Antibody Fv variants against a YcfA family protein

The starting design is an antibody Fv whose heavy chain (HC) and light chain (LC) sit against loops and neighbouring helices of a YcfA family protein. All structures and binding effects described here are computed predictions, and none has been measured.

Target: MDKLPVVSGREVVRRLEKVGFVFVRRKGSHMILRREVPPKMTLSVPDHKELKRRTLKSILRQVNLPVEEFERLK

Starting design: VH: QITLKESGPTLVKPTQTLTLTCTFSGFSLSTDQIVVSWIRQPPGKALEWLALIESDDNKYNNPSLKSRLTVTKDTSKNQVVLTMTNMDPVDTATYYCARANFRGVFDYWGQGTLVTVSS VL: DIQMTQSPSSLSTSVGDRVTITCRASQGIKKWLAWYQQKPGKAPKLLIYEKSKLQSGVASRFSGSGSGTDFTFTISSLQPEDVATYFCQQYHSTNLTFGQGTKLEIK

Predicted starting complex, target first:
């Protein structure tokens, strides 16, 4: 629980780009990413200065990215 | 802690339908973005990817096997099921299920099950 | 379909020797290449992903390089436990494909 970092949506995008996501476009207040490798998927990340803990948890679960690995992508 | 295991018949006759079950533990298809894939290896030959299923129920089959393959999941039982129709002796192989990790590569594999197709 | 062609198909060399195996893709796959080791009767084991990144727990004598369509796998100093078949695999396209394998033996 206390391992979850406090990060912006843009920092999340920057880290996910290191593991096969590419930025596609903005849709409203969300940044749309596409996973370049199988399974190919579309992911929506809020462009907030600070993501809520639940939102970050949801994103990491959707992409099957452990918190430890996410932190290594700094 | 993460494990996968294949189960099903080890001998089928030509034209029969093969059904294999992958039972896994240590992850969930209902809450995670996880890929489970079926891969086979004829004795002494190269690995061949067969099919995959995602947590959101998207499914992809190897086009070289056309419509012979069906993959389904039962998330409450932590199972993925492969069905392959019209079996032929050339389909004799060890069948594996494997999990793709967050980087898109197969980091956990079952031990495999040999399926022999003969009359 | 992206075809993966490995070379050589078999190799016999001595403990301590440098081993080089190549893998060529029929079209560009960027960095989305993995290398696996498979010992007889066992499932494949992931060694290298993203063409050159070492999987956790894998010995540092294993390495990978390359770009685009041409990729190289290297064992810097062959050990007895490295006797196995080695496969490359592309994961750039949804139709995943493997190389035909290289059987490595010690003479």
């Amino acid at each position: 629980m206390d391992k979850l970092p406090v990060v912006s949506g843009r920092e999340v995008v920057r880290r996910l780009e290191k593991v096969g996501f590419v930025f596609v476009r903005r849709k409203g207040s969300h940044m749309i990413l596409r996973r370049e490798v199988p399974p190919k998927m579309t992911l929506s990340v809020p462009d907030h200065k600070e993501l809520k803990r639940r939102t970050l948890k949801s994103i990491l679960r959707q992409v099957n990215l452990p918190v430890e690995e996410f932190e290594r992508l700094k | 802690q993460i494990t996968l295991k294949e189960s099903g018949p080890t001998l089928v006759k030509p034209t029969q339908t093969l059904t294999l079950t992958c039972t896994f533990s240590g992850f969930s298809l209902s809450t995670d973005q996880i890929v489970v894939s079926w891969i086979r290896q004829p004795p002494g030959k190269a690995l061949e990817w067969l099919a995959l299923i995602e947590s959101d129920d998207n499914k992809y089959n190897n086009p070289s096997l056309k419509s012979r393959l069906t993959v389904t999941k039962d998330t409450s039982k932590n199972q993925v099921v492969l069905t392959m129709t019209n079996m032929d002796p050339v389909d004799t192989a060890t069948y594996y299920c494997a999990r793709a990790n967050f980087r898109g590569v197969f980091d956990y594999w079952g031990q495999g099950t040999l399926v022999t197709v003969s009359s | 379909d992206i075809q993966m062609t490995q070379s050589p198909s078999s190799l016999s060399t001595s403990v301590g020797d440098r081993v080089t195996i190549t893998c060529r893709a029929s079209q560009g796959i960027k960095k989305w290449l993995a290398w696996y080791q498979q010992k007889p009767g066992k499932a494949p084991k992931l060694l290298i992903y993203e063409k050159s990144k070492l999987q956790s727990g894998v010995a540092s004598r294993f390495s990978g390089s390359g770009s685009g369509t041409d990729f190289t796998f290297t064992i810097s100093s062959l050990q007895p436990e490295d006797v196995a078949t080695y496969f490359c695999q592309q994961y750039h396209s949804t139709n995943l494909t493997f190389g035909q394998g290289t059987k490595l033996e010690i003479k």

Numbering runs sequentially along each chain, and residues without HC or LC belong to the target. HC V35 and HC E54 rest on P39, while LC K30, LC W32 and LC Y91 meet the same loop at E36 and V37. HC Q33 lies against R61 and Q62. In CDR-H3, HC F102 covers L65, P66 and E69, and HC R103 forms a salt bridge with E69. Each round edits the incumbent, the best design so far, and edits are carried forward only if they improve on it.

LC Y91, in CDR-L3, leans on V37. With Y to F at LC position 91, is binding tightened or loosened? Loosened, by the look of the prediction. No reliable pose emerges, so contacts cannot explain the cost of removing the hydroxyl.

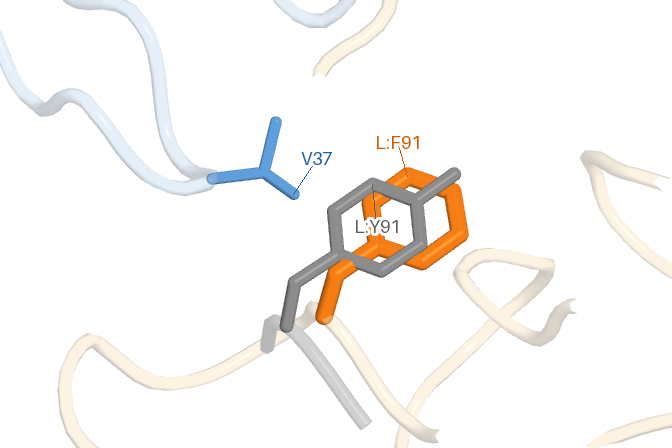
Y to F at LC position 91 beside V37, with the old side chain gray, the new one orange and target residues blue. Only one of the repeated predictions is pictured each time, with dashes for its possible hydrogen bonds; some don't hold up in repeat predictions, and the text doesn't count them.

HC I34 in CDR-H1 grazes N64, and LC W32 in CDR-L1 covers G20 and V37. Could I to V at HC position 34, with W to Y at LC position 32, weaken the interaction? Yes, it is predicted to. Both side chains shrink, which may cost packing, but the pose is uncertain and neither edit can be singled out.

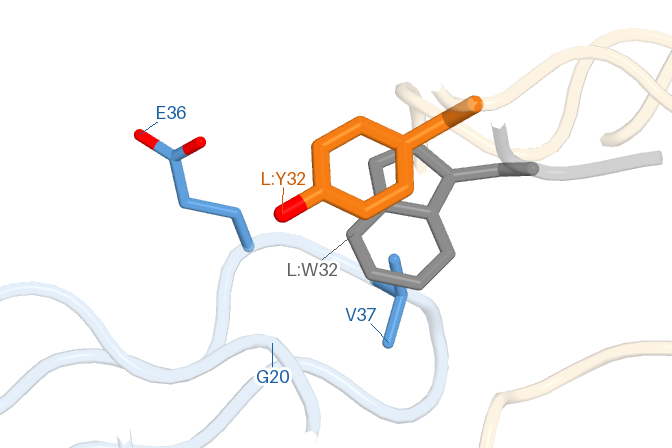
W to Y at LC position 32, with G20, E36 and V37.

HC E54 in CDR-H2 rests on P39, and HC A100 in CDR-H3 just reaches N64. What is the effect of E to Q at HC position 54 with A to I at HC position 100? Favourable: predicted binding improves, and this becomes the incumbent. HC Q54 keeps P39 and hydrogen bonds to the K40 backbone, while HC I100 packs against P38. An amide can donate a hydrogen bond where a carboxylate cannot, and isoleucine offers proline more nonpolar surface, so either edit may help. Elsewhere, HC Y60 meets K40, LC K31 bonds to the K18 backbone and LC W32 to E36, while HC F102 leaves P66.

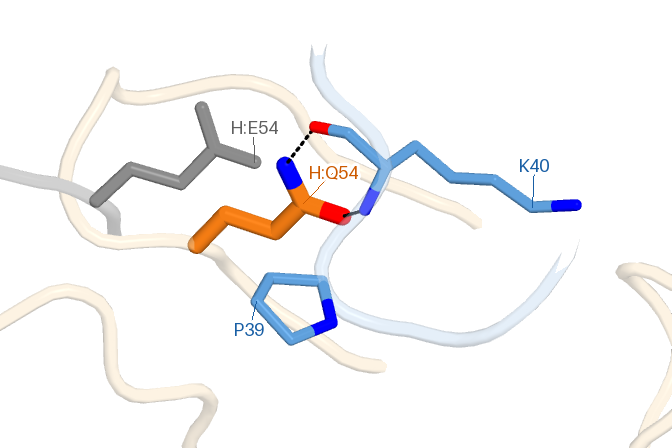
E to Q at HC position 54, with P39 and K40.

HC Q33, in CDR-H1, now lies against M41 and N64. Does Q to G at HC position 33 tighten or loosen binding? It tightens it in the model, and the edit is kept. Glycine only skims P39, M41, Q62 and N64, but neighbouring HC D32 settles on Q62. Removing the side chain may let the loop fit more closely.

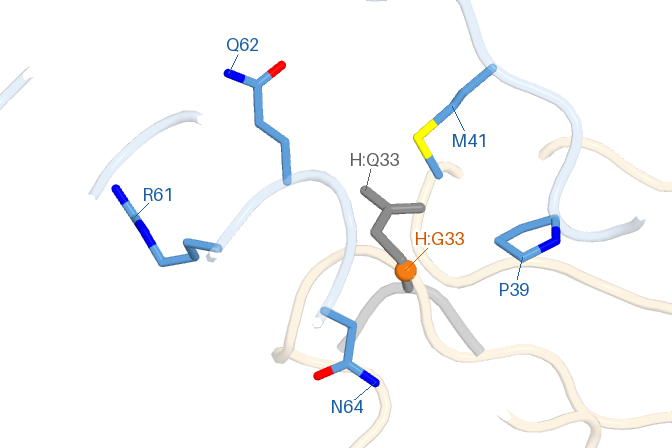
Q to G at HC position 33, with P39, M41, Q62 and N64.

HC R103 pairs with E69, and LC K31 in CDR-L1 bonds to the K18 backbone. Could R to D at HC position 103, with K to Y at LC position 31, weaken the interaction? Yes, the predicted loss is large. Both links vanish, and HC F102 shifts from L65 and E69 to R35 and V63. An acid near E69 is plausibly repelled, though this round does not separate the edits.

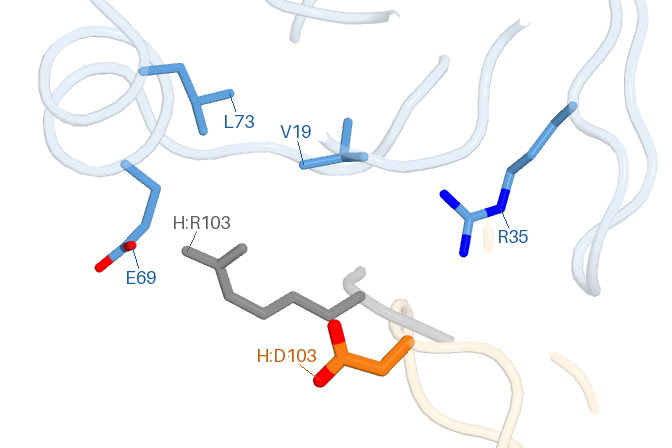
R to D at HC position 103, with V19, R35 and E69.

HC Q54 touches P39 and bonds to the K40 backbone. How does Q to Y at HC position 54 affect binding? Very unfavourably: modelled binding suffers badly. Tyrosine keeps P39 but loses the hydrogen bond. Although LC H92 gains a backbone bond with K40, HC Y60 leaves K40, HC I100 leaves P38 and LC K31 leaves K18, suggesting that the ring displaces the binder.

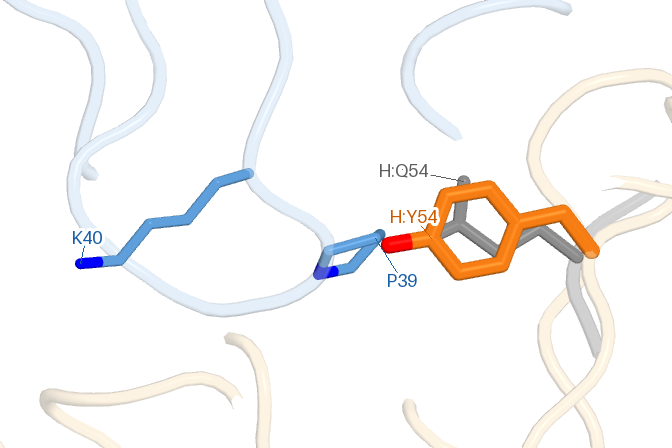
Q to Y at HC position 54, with P39 and K40 and the old binder overlaid on the new pose.

LC K31 hydrogen bonds to the K18 backbone. With K to E at LC position 31, is binding tightened or loosened? Seemingly neither, in the prediction, so the incumbent stays. Glutamate finds no lasting contact, which suggests that the lysine's bond contributes little.

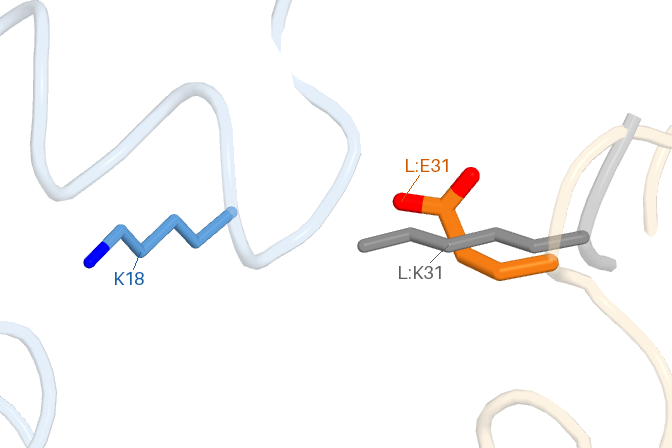
K to E at LC position 31, with K18.

Could Q to W at HC position 54, replacing the amide that meets P39 and the K40 backbone, weaken the interaction? Yes, weaker binding is expected. Tryptophan touches P39 and M41, HC F102 reaches V19 and LC H92 bonds with K40. However, the amide's bond goes, along with HC Y60 on K40, HC I100 on P38 and the E69 salt bridge. As with tyrosine, bulk here seems to disturb the wider interface.

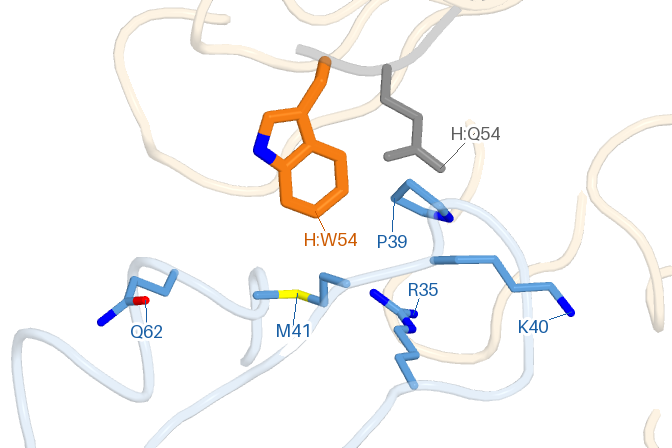
Q to W at HC position 54, with P39, K40 and M41.

HC F102 lies on L65 and E69 and makes a backbone hydrogen bond with R35. What is the effect of F to R at HC position 102? Strongly unfavourable for predicted binding. There is no trustworthy pose to inspect, but a flexible, charged side chain is probably a poor substitute for a ring against leucine.

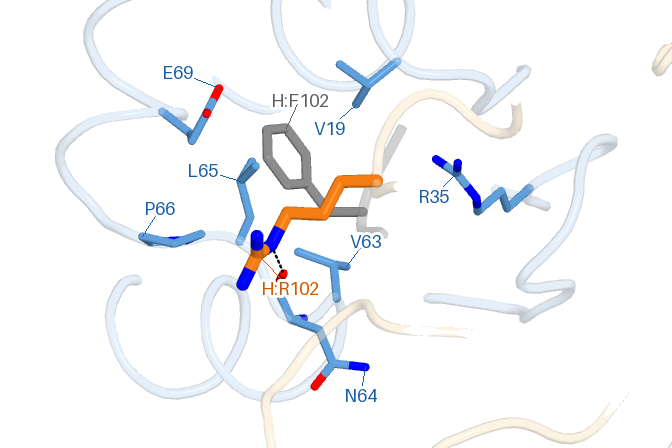
F to R at HC position 102, with R35, L65, P66 and E69.

HC D32 in CDR-H1 rests on Q62, and LC K31 bonds to K18. With D to W at HC position 32 and K to A at LC position 31, is binding tightened or loosened? Greatly loosened, the model suggests. Tryptophan still touches Q62, alanine holds no contact, and LC W32 loses its bond to E36. Since glutamate is tolerated in place of LC K31, the bulky new tryptophan is the likelier cause, though it is not tested alone.

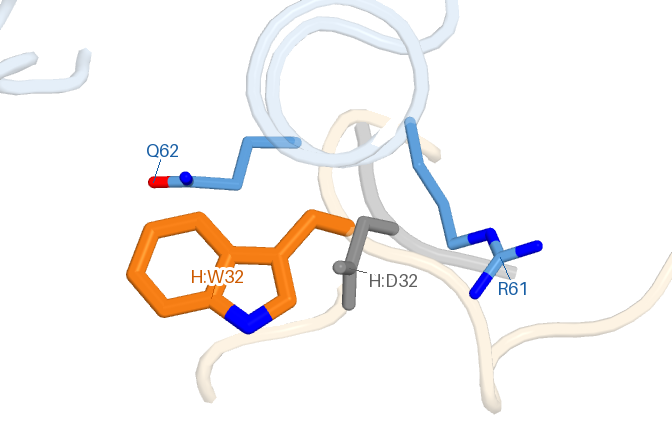
D to W at HC position 32, with R61 and Q62.

LC L96, in CDR-L3, only brushes P38. Could L to I at LC position 96 weaken the interaction? Unlikely; predicted binding stays similar, and the incumbent stands. Isoleucine brushes P38 just as lightly, so the change in branching probably matters little.

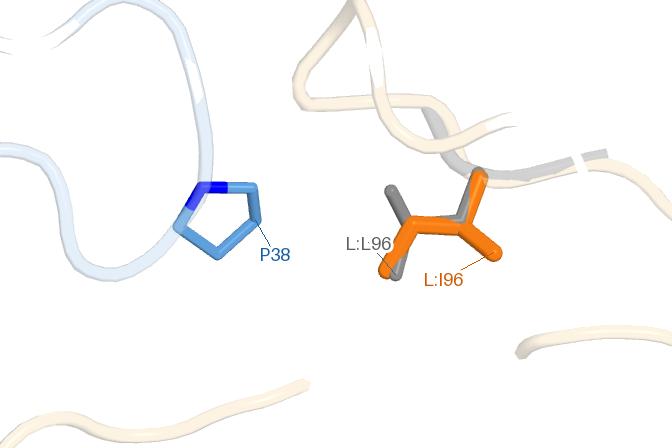
L to I at LC position 96, with P38.

HC V35, in CDR-H1, sits against P39. How does V to F at HC position 35 affect binding? Very unfavourably: computed binding falls sharply. The ring still meets P39, but HC Q54 loses P39 and its K40 bond, and HC Y60 leaves K40. The larger residue probably pushes the target loop away from CDR-H2.

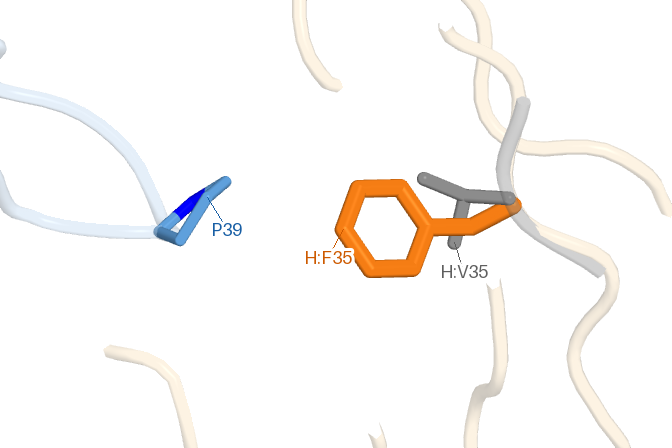
V to F at HC position 35, with P39 and the old binder overlaid on the new pose.

LC Y91 leans on V37. Does Y to I at LC position 91 tighten or loosen binding? Neither, by the look of the prediction, and the edit is not kept. Isoleucine hardly reaches V37, and LC K30 and LC W32 release E36, perhaps offset by HC L52 meeting P38 and HC Q54 packing against K40. Neither ring nor hydroxyl seems essential, which leaves the phenylalanine result unexplained.

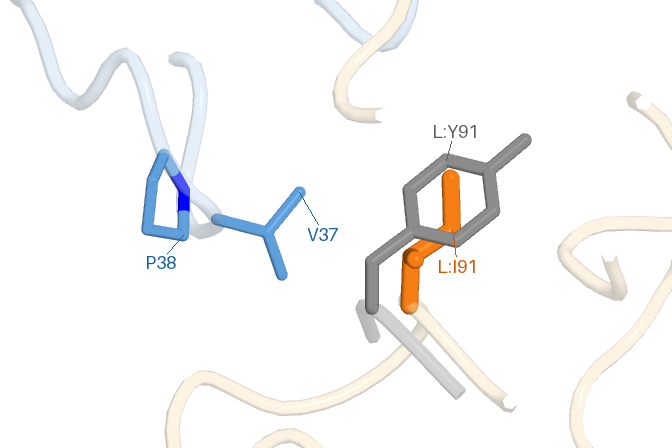
Y to I at LC position 91, with V37 and P38.

HC Y60 in CDR-H2 lies along K40, and HC F102 covers L65 and E69. Could Y to I at HC position 60, with F to V at HC position 102, weaken the interaction? Yes, and severely in the model. Isoleucine scarcely reaches K40, and valine keeps only the backbone bond with R35. Both seem too short to replace the rings, though their shares of the loss are unknown.

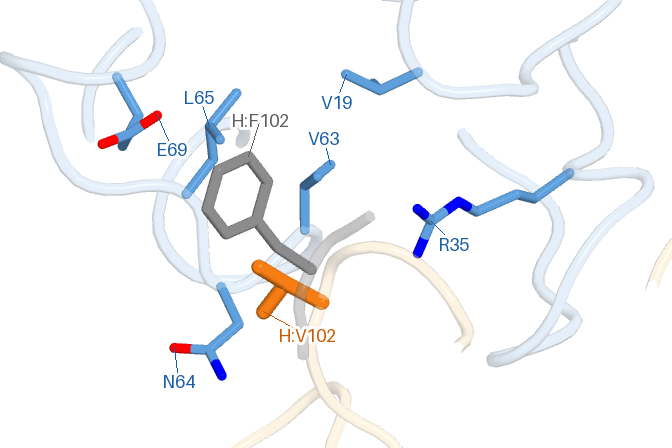
F to V at HC position 102, with R35, L65 and E69.

HC D32 rests on Q62. What is the effect of D to S at HC position 32? Favourable: predicted binding improves, giving a new incumbent. Serine keeps the contact and hydrogen bonds to the Q62 backbone, where a small, neutral donor probably fits better than a carboxylate. HC L52 gains P38, HC Q54 packs against K40, and the backbone bond with R35 passes from HC F102 to HC R103. LC K30 and LC W32 let go of E36.

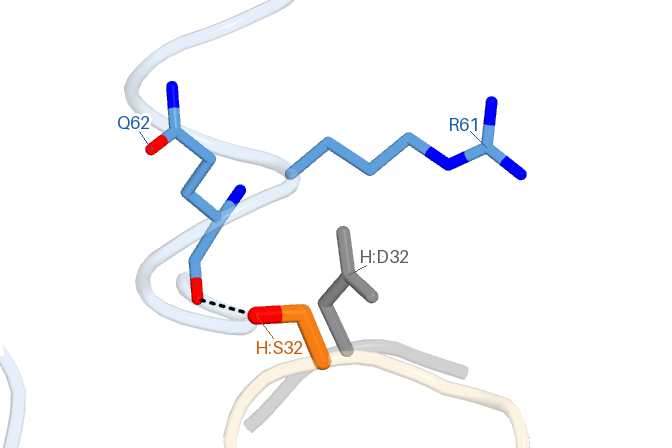
D to S at HC position 32, with R61 and Q62.

HC S32 bonds to the Q62 backbone, and HC I100 sits on P38. With S to R at HC position 32 and I to M at HC position 100, is binding tightened or loosened? Loosened, according to the prediction. Arginine still touches and bonds to Q62, but no longer to its backbone. Methionine spans P38 and P39, and HC I34 meets N64. The lost backbone bond or the flexibility of either long side chain may outweigh these gains.

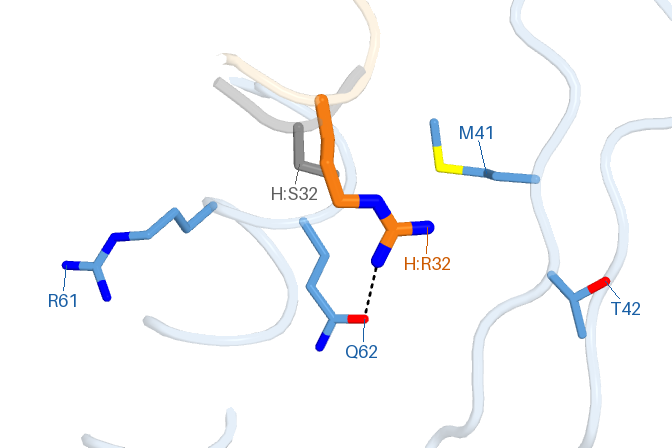
S to R at HC position 32, with M41, T42, R61 and Q62.

The best design overall carries D to S at position 32, Q to G at position 33, E to Q at position 54 and A to I at position 100, all in HC. It is predicted to bind far better than the start, with a confidently modelled interface.

Final design: VH: QITLKESGPTLVKPTQTLTLTCTFSGFSLSTSGIVVSWIRQPPGKALEWLALIQSDDNKYNNPSLKSRLTVTKDTSKNQVVLTMTNMDPVDTATYYCARINFRGVFDYWGQGTLVTVSS VL: DIQMTQSPSSLSTSVGDRVTITCRASQGIKKWLAWYQQKPGKAPKLLIYEKSKLQSGVASRFSGSGSGTDFTFTISSLQPEDVATYFCQQYHSTNLTFGQGTKLEIK

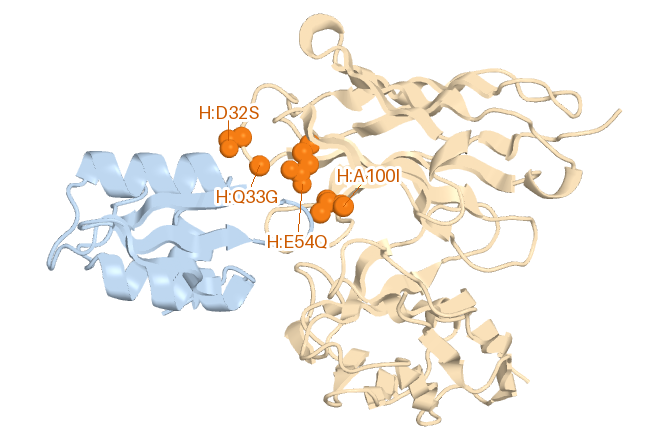
The whole final complex, with the target pale blue, the binder pale orange and side chains that differ from the start as orange spheres.

The predictions favour a close fit around the target loop from P38 to K40. HC L52 and HC I100 offer P38 aliphatic surface, a compact valine at HC 35 meets P39, and glutamine at HC 54 bonds to the K40 backbone, with HC Y60 and LC T94 also against K40. Near Q62, they favour a small hydrogen bond donor at HC 32 and glycine at HC 33. Around L65 and E69, they favour an aromatic ring at HC 102 and probably a positive charge at HC 103.

LC 31, LC 91 and LC 96 each tolerate a substitution, and the links to E36 appear dispensable. The predictions argue against large rings at HC 35 and HC 54, arginine at HC 102 and phenylalanine at LC 91. Less certainly, because the evidence comes from paired edits, they also argue against bulk at HC 32, an acid at HC 103 and smaller side chains at HC 60, HC 102 and LC 32.